# Fitting a minibinder to a Cro/CI family regulator

A protein surface built from strands and loops poses a double chemical problem. Its nonpolar side chains favor burial, but its polar groups need new hydrogen-bond partners wherever a binder displaces water. Here that surface belongs to the prophage MuSo1 transcriptional regulator, a Cro/CI family protein from an unclassified Marinomonas.

The target sequence, possibly a single domain, is: MTLDSNSRDIAMYARGDSMEPTIYSGDSLVIDKTMSSVTSDGGIYVINYDGELFVQRVQKQFHGTVEITSDNKNYGDIVIPSSDLNTLRIIGRVVWSGHPMI

The starting 90-residue minibinder is: QYNIDLMQELARTVLPFLAGVKSEDEIDEKLDEGIEELKKILEEKGVFSSEEELEEFLKRERFIFRIIIRFMLSNGISPEEFYKHFFVRQ

Computed backbone of the complex, before any changes:
Amino acid sequence: MTLDSNSRDIAMYARGDSMEPTIYSGDSLVIDKTMSSVTSDGGIYVINYDGELFVQRVQKQFHGTVEITSDNKNYGDIVIPSSDLNTLRIIGRVVWSGHPMI
Amino acid sequence: QYNIDLMQELARTVLPFLAGVKSEDEIDEKLDEGIEELKKILEEKGVFSSEEELEEFLKRERFIFRIIIRFMLSNGISPEEFYKHFFVRQ
Repeated sequence: MTLDSNSRDIAMYARGDSMEPTIYSGDSLVIDKTMSSVTSDGGIYVINYDGELFVQRVQKQFHGTVEITSDNKNYGDIVIPSSDLNTLRIIGRVVWSGHPMI
Repeated sequence: QYNIDLMQELARTVLPFLAGVKSEDEIDEKLDEGIEELKKILEEKGVFSSEEELEEFLKRERFIFRIIIRFMLSNGISPEEFYKHFFVRQ
């Protein structure tokens, strides 16, 4: 439950490199908390996975499976079967990201 | 690319100006003060190649920090706790 029912966005800063070239470390992210359901279109979400927050590409697949992918090809993907979905909570969908060009 | 250490330094510059803000009505005045201090620091460092690039960066940081400050007010998060709440691992 959010403490501000009139605010649907949050902002965060990314750290790490697993979503390069889509998101670079230090990028600003705006997250829409009303978009807390994963779809099949492969959007980018802030998730709580096993107690830790991550920003990753998340996609619903058939049989209730959810795939978590890193856009950086040096990282592997995570497939969460429906039996393990209780370890995954969707915080919201990233609707904007950016960094200075310096 | 922009790195996380620079963002932490920029946040250290702006967040102190927001100490004691208790309502949304106070956000814009105090944020403008912090952004002006950030502008001075960035001008002295010579990070941007043009005034237009600097102003665009400042507009973006103002927009981002305004969202963060509203969220902090709504959730009772103090500026000292900024770094534990507003960075997410990818």

All structures and binding outcomes here are computational estimates, and none has been measured. Each variant is made from the best design so far, called the template. The first template is the starting design, which cannot be placed reliably on the target.

## 1. Phe57→Leu and Phe86→Tyr

The predicted outcome of Phe57→Leu with Phe86→Tyr is a loss of binding. One edit removes a ring from binder helix 3, and the other adds a hydroxyl to a loop residue. Neither design has a dependable pose, so contacts cannot explain the difference.

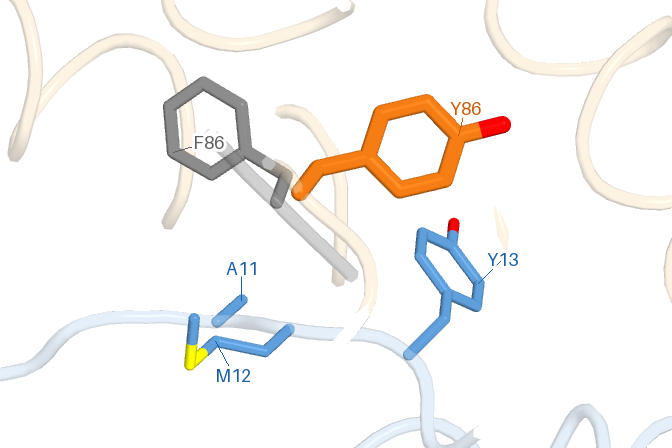
Phe86→Tyr beside target Ala11, Met12 and Tyr13, with the old side chain gray, the new one orange and target residues blue. In every panel, a dashed line is a polar contact in that particular model; the text counts only contacts that most of the models share.

## 2. Ile68→Val and Phe87→Asn

With Ile68→Val and Phe87→Asn, the modelled interface is likely worse than the template's. Both edits remove nonpolar surface, from helix 3 and strand 1 respectively. The binder's placement remains uncertain, as does the cause, and the starting design stays.

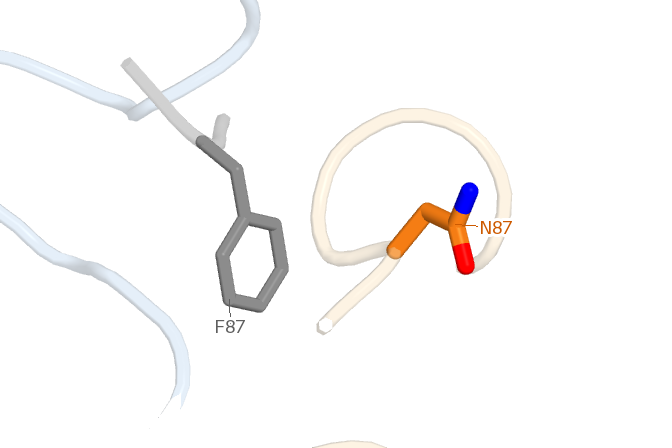
Phe87→Asn, with the old binder laid onto the new pose and no target residue near enough to draw.

## 3. Phe48→Ile and Phe86→Leu

Calculations indicate that Phe48→Ile with Phe86→Leu favors complex formation. A credible pose emerges, with both loop residues in contact: Ile48 rests against target Ile102, while Leu86 lies against target Tyr13 and shares a backbone hydrogen bond with it. Branched aliphatic side chains may fit these places better than rings, though neither edit is tested alone. Both are carried forward.

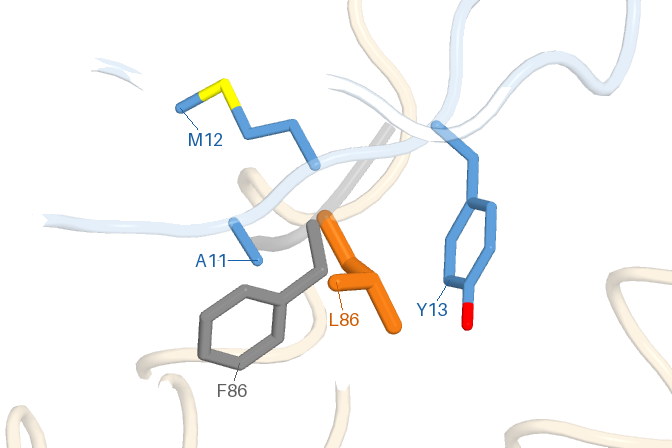
Phe86→Leu beside target Ala11, Met12 and Tyr13.

## 4. Glu61→Tyr and Arg70→Tyr

Glu61→Tyr with Arg70→Tyr brings a large predicted loss of binding. In the template's helix 3, Glu61 hydrogen-bonds to target Tyr13, and Arg70 to the backbone of target Ser5. With bulky rings replacing both flexible, charged side chains, the pose becomes unreliable. Lost bonds or crowding could be responsible, and the edits are dropped.

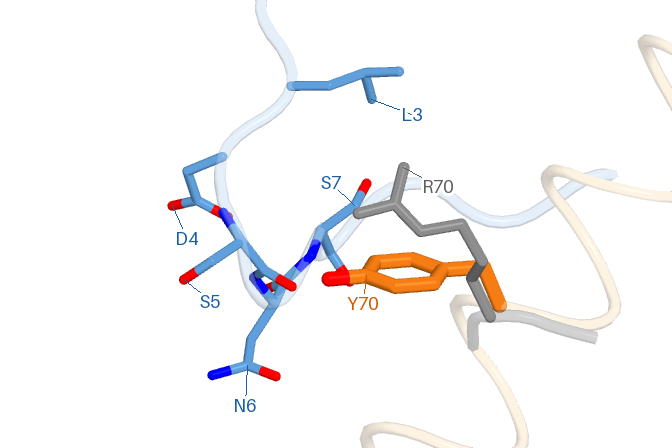
Arg70→Tyr near target Asp4, Ser5, Asn6 and Ser7, with the variant laid onto the earlier design's pose.

## 5. Met7→Phe

The computed interface for Met7→Phe is likely worse than the template's. Met7, in helix 1, leans on target Tyr13, whereas the variant has no well-defined placement. A rigid ring may be unable to settle where flexible methionine does, and the template keeps Met7.

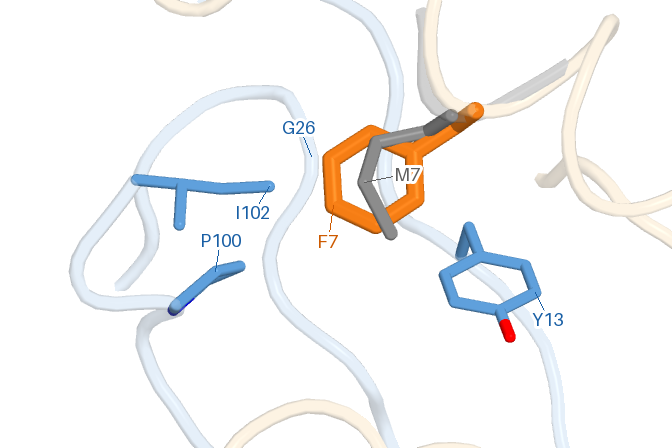
Met7→Phe among target Tyr13, Gly26, Pro100 and Ile102.

## 6. Phe82→Tyr

Calculations indicate that Phe82→Tyr strongly favors complex formation. Phe82, in helix 4, only grazes target Ala11, but Tyr82 hydrogen-bonds to that residue's backbone. Binder Phe63 also gains packing against target Val30 and Trp96.

The sole chemical change is a hydroxyl, which plausibly satisfies a backbone polar group on the target strand and helps seat the neighboring helix. This variant becomes the template.

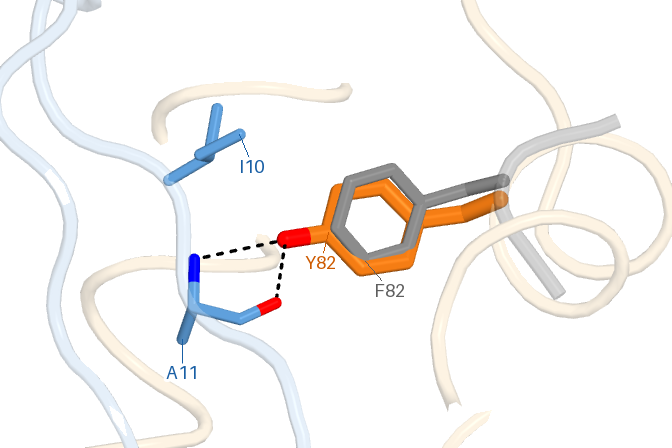
Phe82→Tyr beside target Ile10 and Ala11.

## 7. Glu61→Phe, Ser74→Tyr and Tyr82→Leu

The expected outcome of Glu61→Phe, Ser74→Tyr and Tyr82→Leu is a large loss of binding. The new side chains at 61 and 82 cannot make the template's hydrogen bonds to target Tyr13 and Ala11, and Tyr74 adds bulk where serine only brushes target Ser7. No trustworthy pose remains. The missing bonds are a plausible cause, and all three edits are discarded.

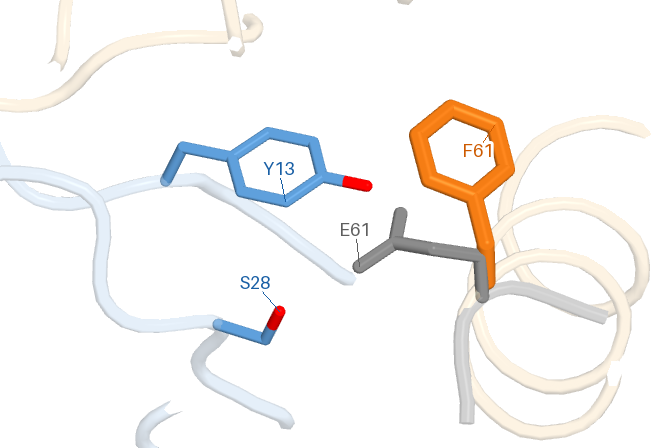
Glu61→Phe beside target Tyr13 and Ser28.

## 8. Glu24→Leu, Phe65→Met and Arg70→Ile

With Glu24→Leu, Phe65→Met and Arg70→Ile, the predicted interface is about equal to the template's. Binder positions 24 and 65 give up faint contacts with target Ser5 and Tyr13, respectively. Ile70 merely skims target Ser5 to Ser7, where arginine hydrogen-bonds to Ser5, and binder Arg60 loses its bond to the target His99 backbone. These interactions appear dispensable, but the template is unchanged.

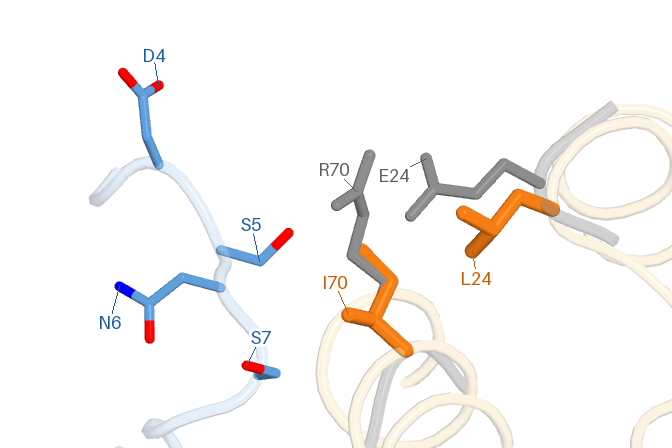
Arg70→Ile and Glu24→Leu near target Asp4, Ser5, Asn6 and Ser7.

## 9. Tyr2→Lys, Arg60→Gln and Ser74→Glu

Together, Tyr2→Lys, Arg60→Gln and Ser74→Glu are calculated to favor the complex. Lys2 gives up tyrosine's contact with target Pro100. In helix 3, Gln60 trades a hydrogen bond to the target His99 backbone for one to target Ser28, keeps contact with Trp96 and adds Gly98.

Binder Glu74 and Asn75 now both hydrogen-bond to target Ser7, while binder Met7 and Phe71 reach target Gly26 and Ser5. Better pairing with the serine hydroxyls may explain the gain, although no single edit can claim it. All three enter the template.

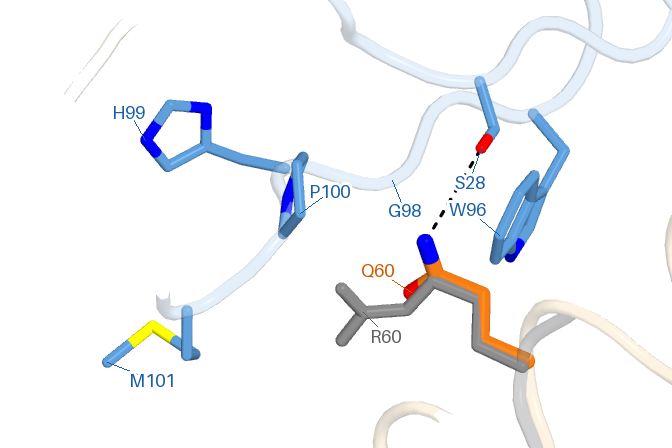
Arg60→Gln among target Ser28, Trp96, Gly98 and His99.

## 10. Phe71→Leu, Ile77→Val and Gln90→Asn

Phe71→Leu, Ile77→Val and Gln90→Asn produce a large predicted loss of binding. Phe71 spans target Met1, Ser5, Ser7 and Ile10, but leucine retains only Ile10, and Val77 lets go of target Met1. Terminal Gln90 hydrogen-bonds to target Arg15, Gly16, Ser18, Met19 and Ile23, mostly at their backbones, whereas asparagine, one methylene shorter, makes only glancing contacts.

Binder Gln60 and Phe63 lose contacts too. Every edit shrinks a side chain, suggesting inadequate reach, and none is kept.

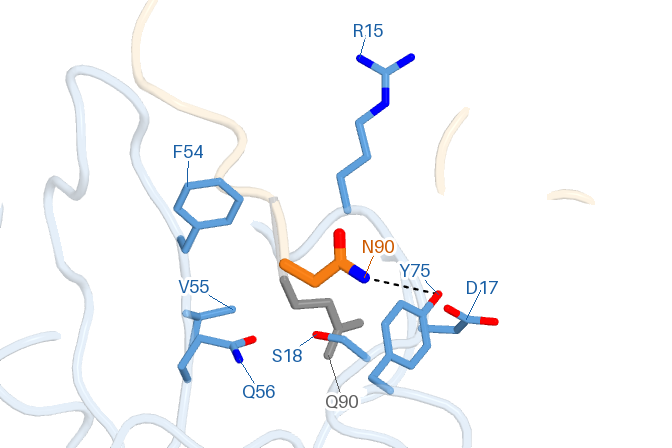
Gln90→Asn near target Arg15, Asp17, Ser18, Val55 and Gln56.

## 11. Phe71→Trp

The modelled interface for Phe71→Trp is likely poorer than the template's. The larger ring in helix 3 keeps target Ile10 but exchanges Met1, Ser5 and Ser7 for Arg8 and Lys33. Binder Asn75 loses its bond to target Ser7, and binder His85 leaves target Met1 and Leu53. The indole seems to fit at its neighbors' expense, so Phe71 stays.

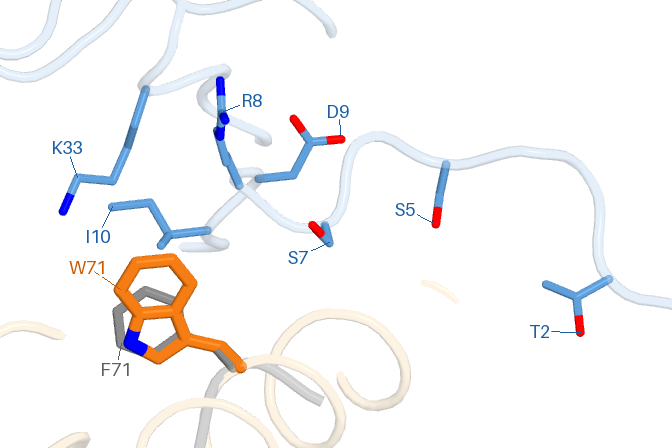
Phe71→Trp among target Ser5, Ser7, Arg8, Ile10 and Lys33.

## 12. Phe71→Tyr and Gln90→Arg

Calculations indicate that Phe71→Tyr with Gln90→Arg strongly disfavors complex formation. Tyr71 retains only target Ile10. Arg90 makes backbone bonds with target Arg15 and Ser18 but lies against Phe54 and Tyr75, abandoning glutamine's bonds to target Gly16, Met19 and Ile23. A new backbone bond between binder Arg89 and target Leu53 apparently cannot compensate, and the template stands.

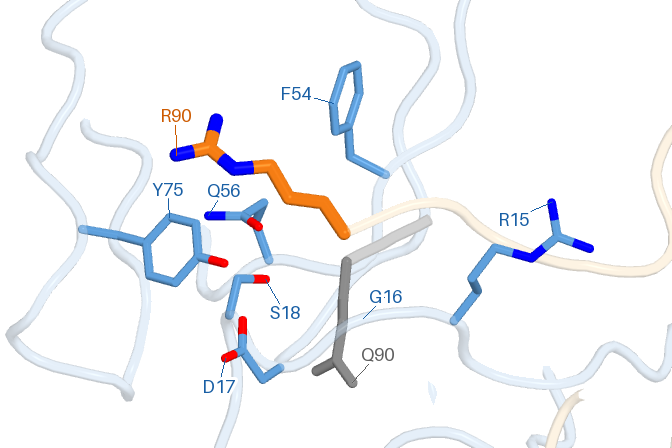
Gln90→Arg near target Arg15, Gly16, Ser18, Phe54 and Tyr75.

## 13. Ile77→Leu

The predicted outcome of Ile77→Leu is no real change in binding. Either isomer lets this binder loop touch target Met1, although binder His85 loses contact with target Leu53. The position of the branch seems to matter little, and Ile77 is retained.

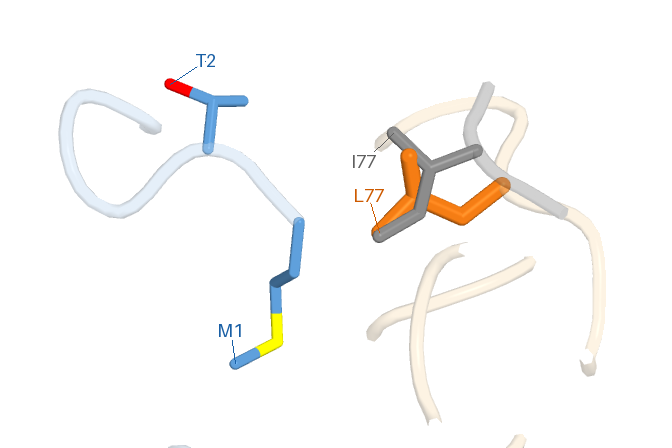
Ile77→Leu beside target Met1 and Thr2.

## 14. Leu6→Pro, Phe63→Gln and Glu81→Gln

With Leu6→Pro, Phe63→Gln and Glu81→Gln, the computed interface is likely far worse than the template's. Beforehand, Leu6 meets target Ile102, Phe63 covers target Val30 and Trp96, and Glu81 hydrogen-bonds to the target Met1 backbone. Afterward, the binder has no reliable placement. Proline may distort helix 1, and Gln63 is probably a poor cover for a nonpolar patch, but these effects cannot be separated. The variant is set aside.

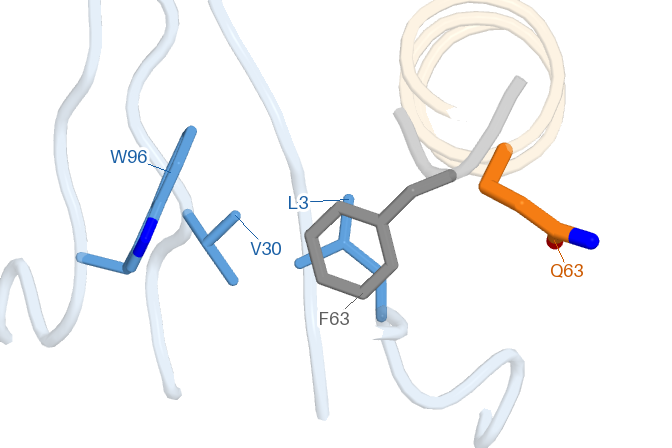
Phe63→Gln beside target Leu3, Val30 and Trp96.

## 15. Ile67→Leu and Phe71→Tyr

Ile67→Leu with Phe71→Tyr is calculated to disfavor the complex. Leu67 preserves packing against target Asp9, Ile10, Ala11 and Val30 and adds a backbone bond with Ala11, while Tyr71 again holds only target Ile10.

Binder Met7, Phe63 and Ile64 gain contacts, but Gln60 loses target Ser28, Trp96 and Gly98. This suggests a shift of helix 3 that costs more than it returns, and neither edit is kept.

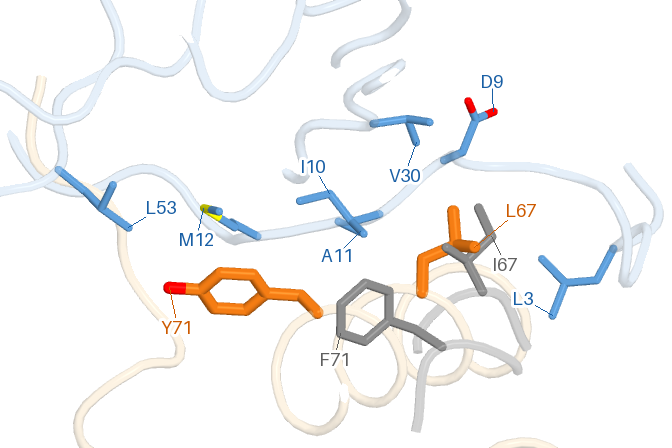
Ile67→Leu and Phe71→Tyr near target Asp9, Ile10, Ala11, Met12 and Val30.

## 16. Glu61→Gln and Phe87→Tyr

Glu61→Gln with Phe87→Tyr gives a large loss of predicted binding. Both positions still engage target Tyr13, Gln61 by hydrogen bond and Tyr87 by packing. Elsewhere, binder Asn3 gains target Ile102, while binder Met7, Gln60 and Phe71 lose their links to target Gly26, Ser28 and Ser5.

These shifts do not readily explain so large a loss. A neutral amide may be a weaker acceptor than carboxylate, or the added hydroxyl may be costly to bury. The template stays.

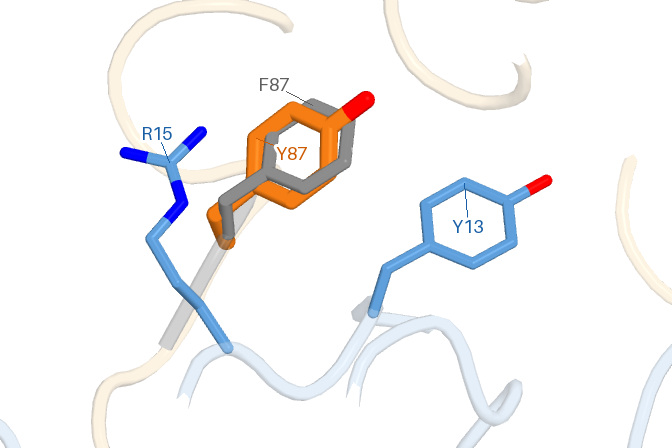
Phe87→Tyr beside target Tyr13 and Arg15.

## 17. Met7→Leu and Ile69→Ala

The predicted interface for Met7→Leu with Ile69→Ala is likely better than the template's. Leu7 keeps target Tyr13 and Gly26 and adds Ile102, which binder Asn3 now touches too. Position 69 has no lasting target contact before or after.

The gain comes despite binder Ile64 leaving target Trp96 and Glu74 losing its bond to target Ser7. Closer packing by helix 1 may be responsible, though Ala69 could act indirectly. Both edits are carried forward.

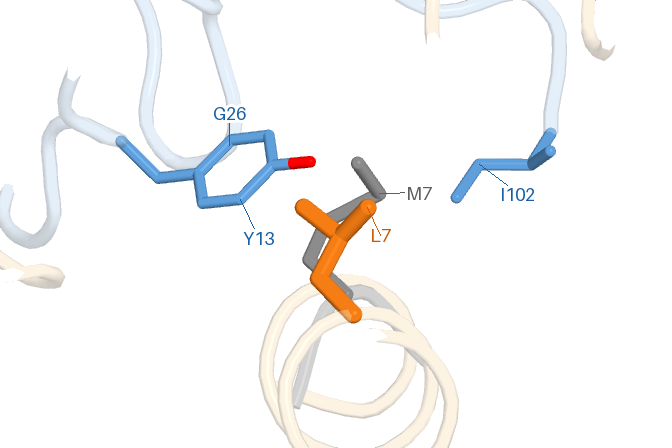
Met7→Leu among target Tyr13, Gly26 and Ile102.

## 18. Leu38→Ile, Lys39→Arg and His85→Glu

Calculations indicate that Leu38→Ile, Lys39→Arg and His85→Glu are together roughly neutral toward complex formation. The conservative edits in helix 2 make no persistent target contact. Glu85 settles against target Leu53, where histidine lightly touches Met12 and Leu53, and binder Ile64 regains target Trp96. The extra packing brings no evident advantage, so the template is retained.

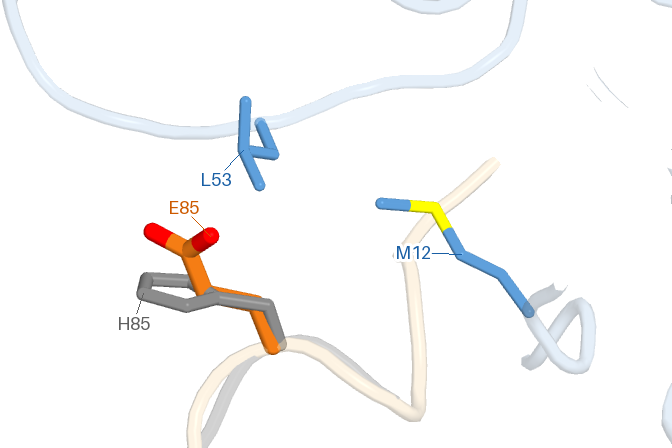
His85→Glu beside target Met12 and Leu53.

## What this target wants from a binder

The best design overall is variant 17, with a confidently modelled interface and predicted binding far better than the start. It carries Tyr2→Lys, Met7→Leu, Phe48→Ile, Arg60→Gln, Ile69→Ala, Ser74→Glu, Phe82→Tyr and Phe86→Leu.

Its sequence is: QKNIDLLQELARTVLPFLAGVKSEDEIDEKLDEGIEELKKILEEKGVISSEEELEEFLKQERFIFRIIARFMLENGISPEEYYKHLFVRQ

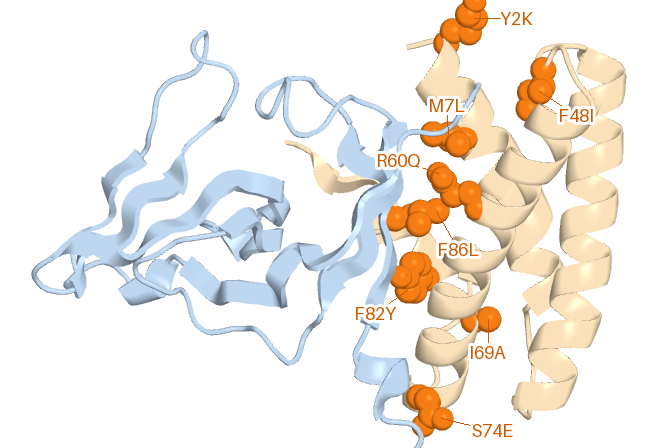
The whole final complex, with the target pale blue, the binder pale orange and side chains that differ from the start as orange spheres.

The predictions favor a binder that satisfies the target's backbone. The clearest case is tyrosine at binder position 82, bonding to target Ala11. Binder Leu86, Val88 and Arg89 add backbone pairing with target Tyr13, Arg15 and Val55, and Arg89 forms a salt bridge with target Glu52. Glutamine at 90 reaches the target loop from Gly16 to Ile23, while glutamate at 61 and phenylalanine at 87 engage target Tyr13. These last three preferences rest on combined edits and are less certain.

The predictions also favor closely fitted nonpolar packing. In helix 3, Phe63 covers target Val30 and Trp96, while Ile64, Ile67, Ile68 and Phe71 line the target strand around Ile10 and Ala11. Aliphatic side chains at binder positions 6, 7 and 48 join Phe57 around target Ile102.

The clearest things to avoid are phenylalanine at binder position 7 and tryptophan at 71, each predicted to weaken binding on its own. Leucine or tyrosine at 71, proline at 6, glutamine at 63, and replacements for Glu61, Tyr82, Phe87 or Gln90 appear only in disfavored combinations. Binder positions 24, 38, 39, 65, 70 and 85 look more forgiving, provided the backbone bonds and central packing are preserved.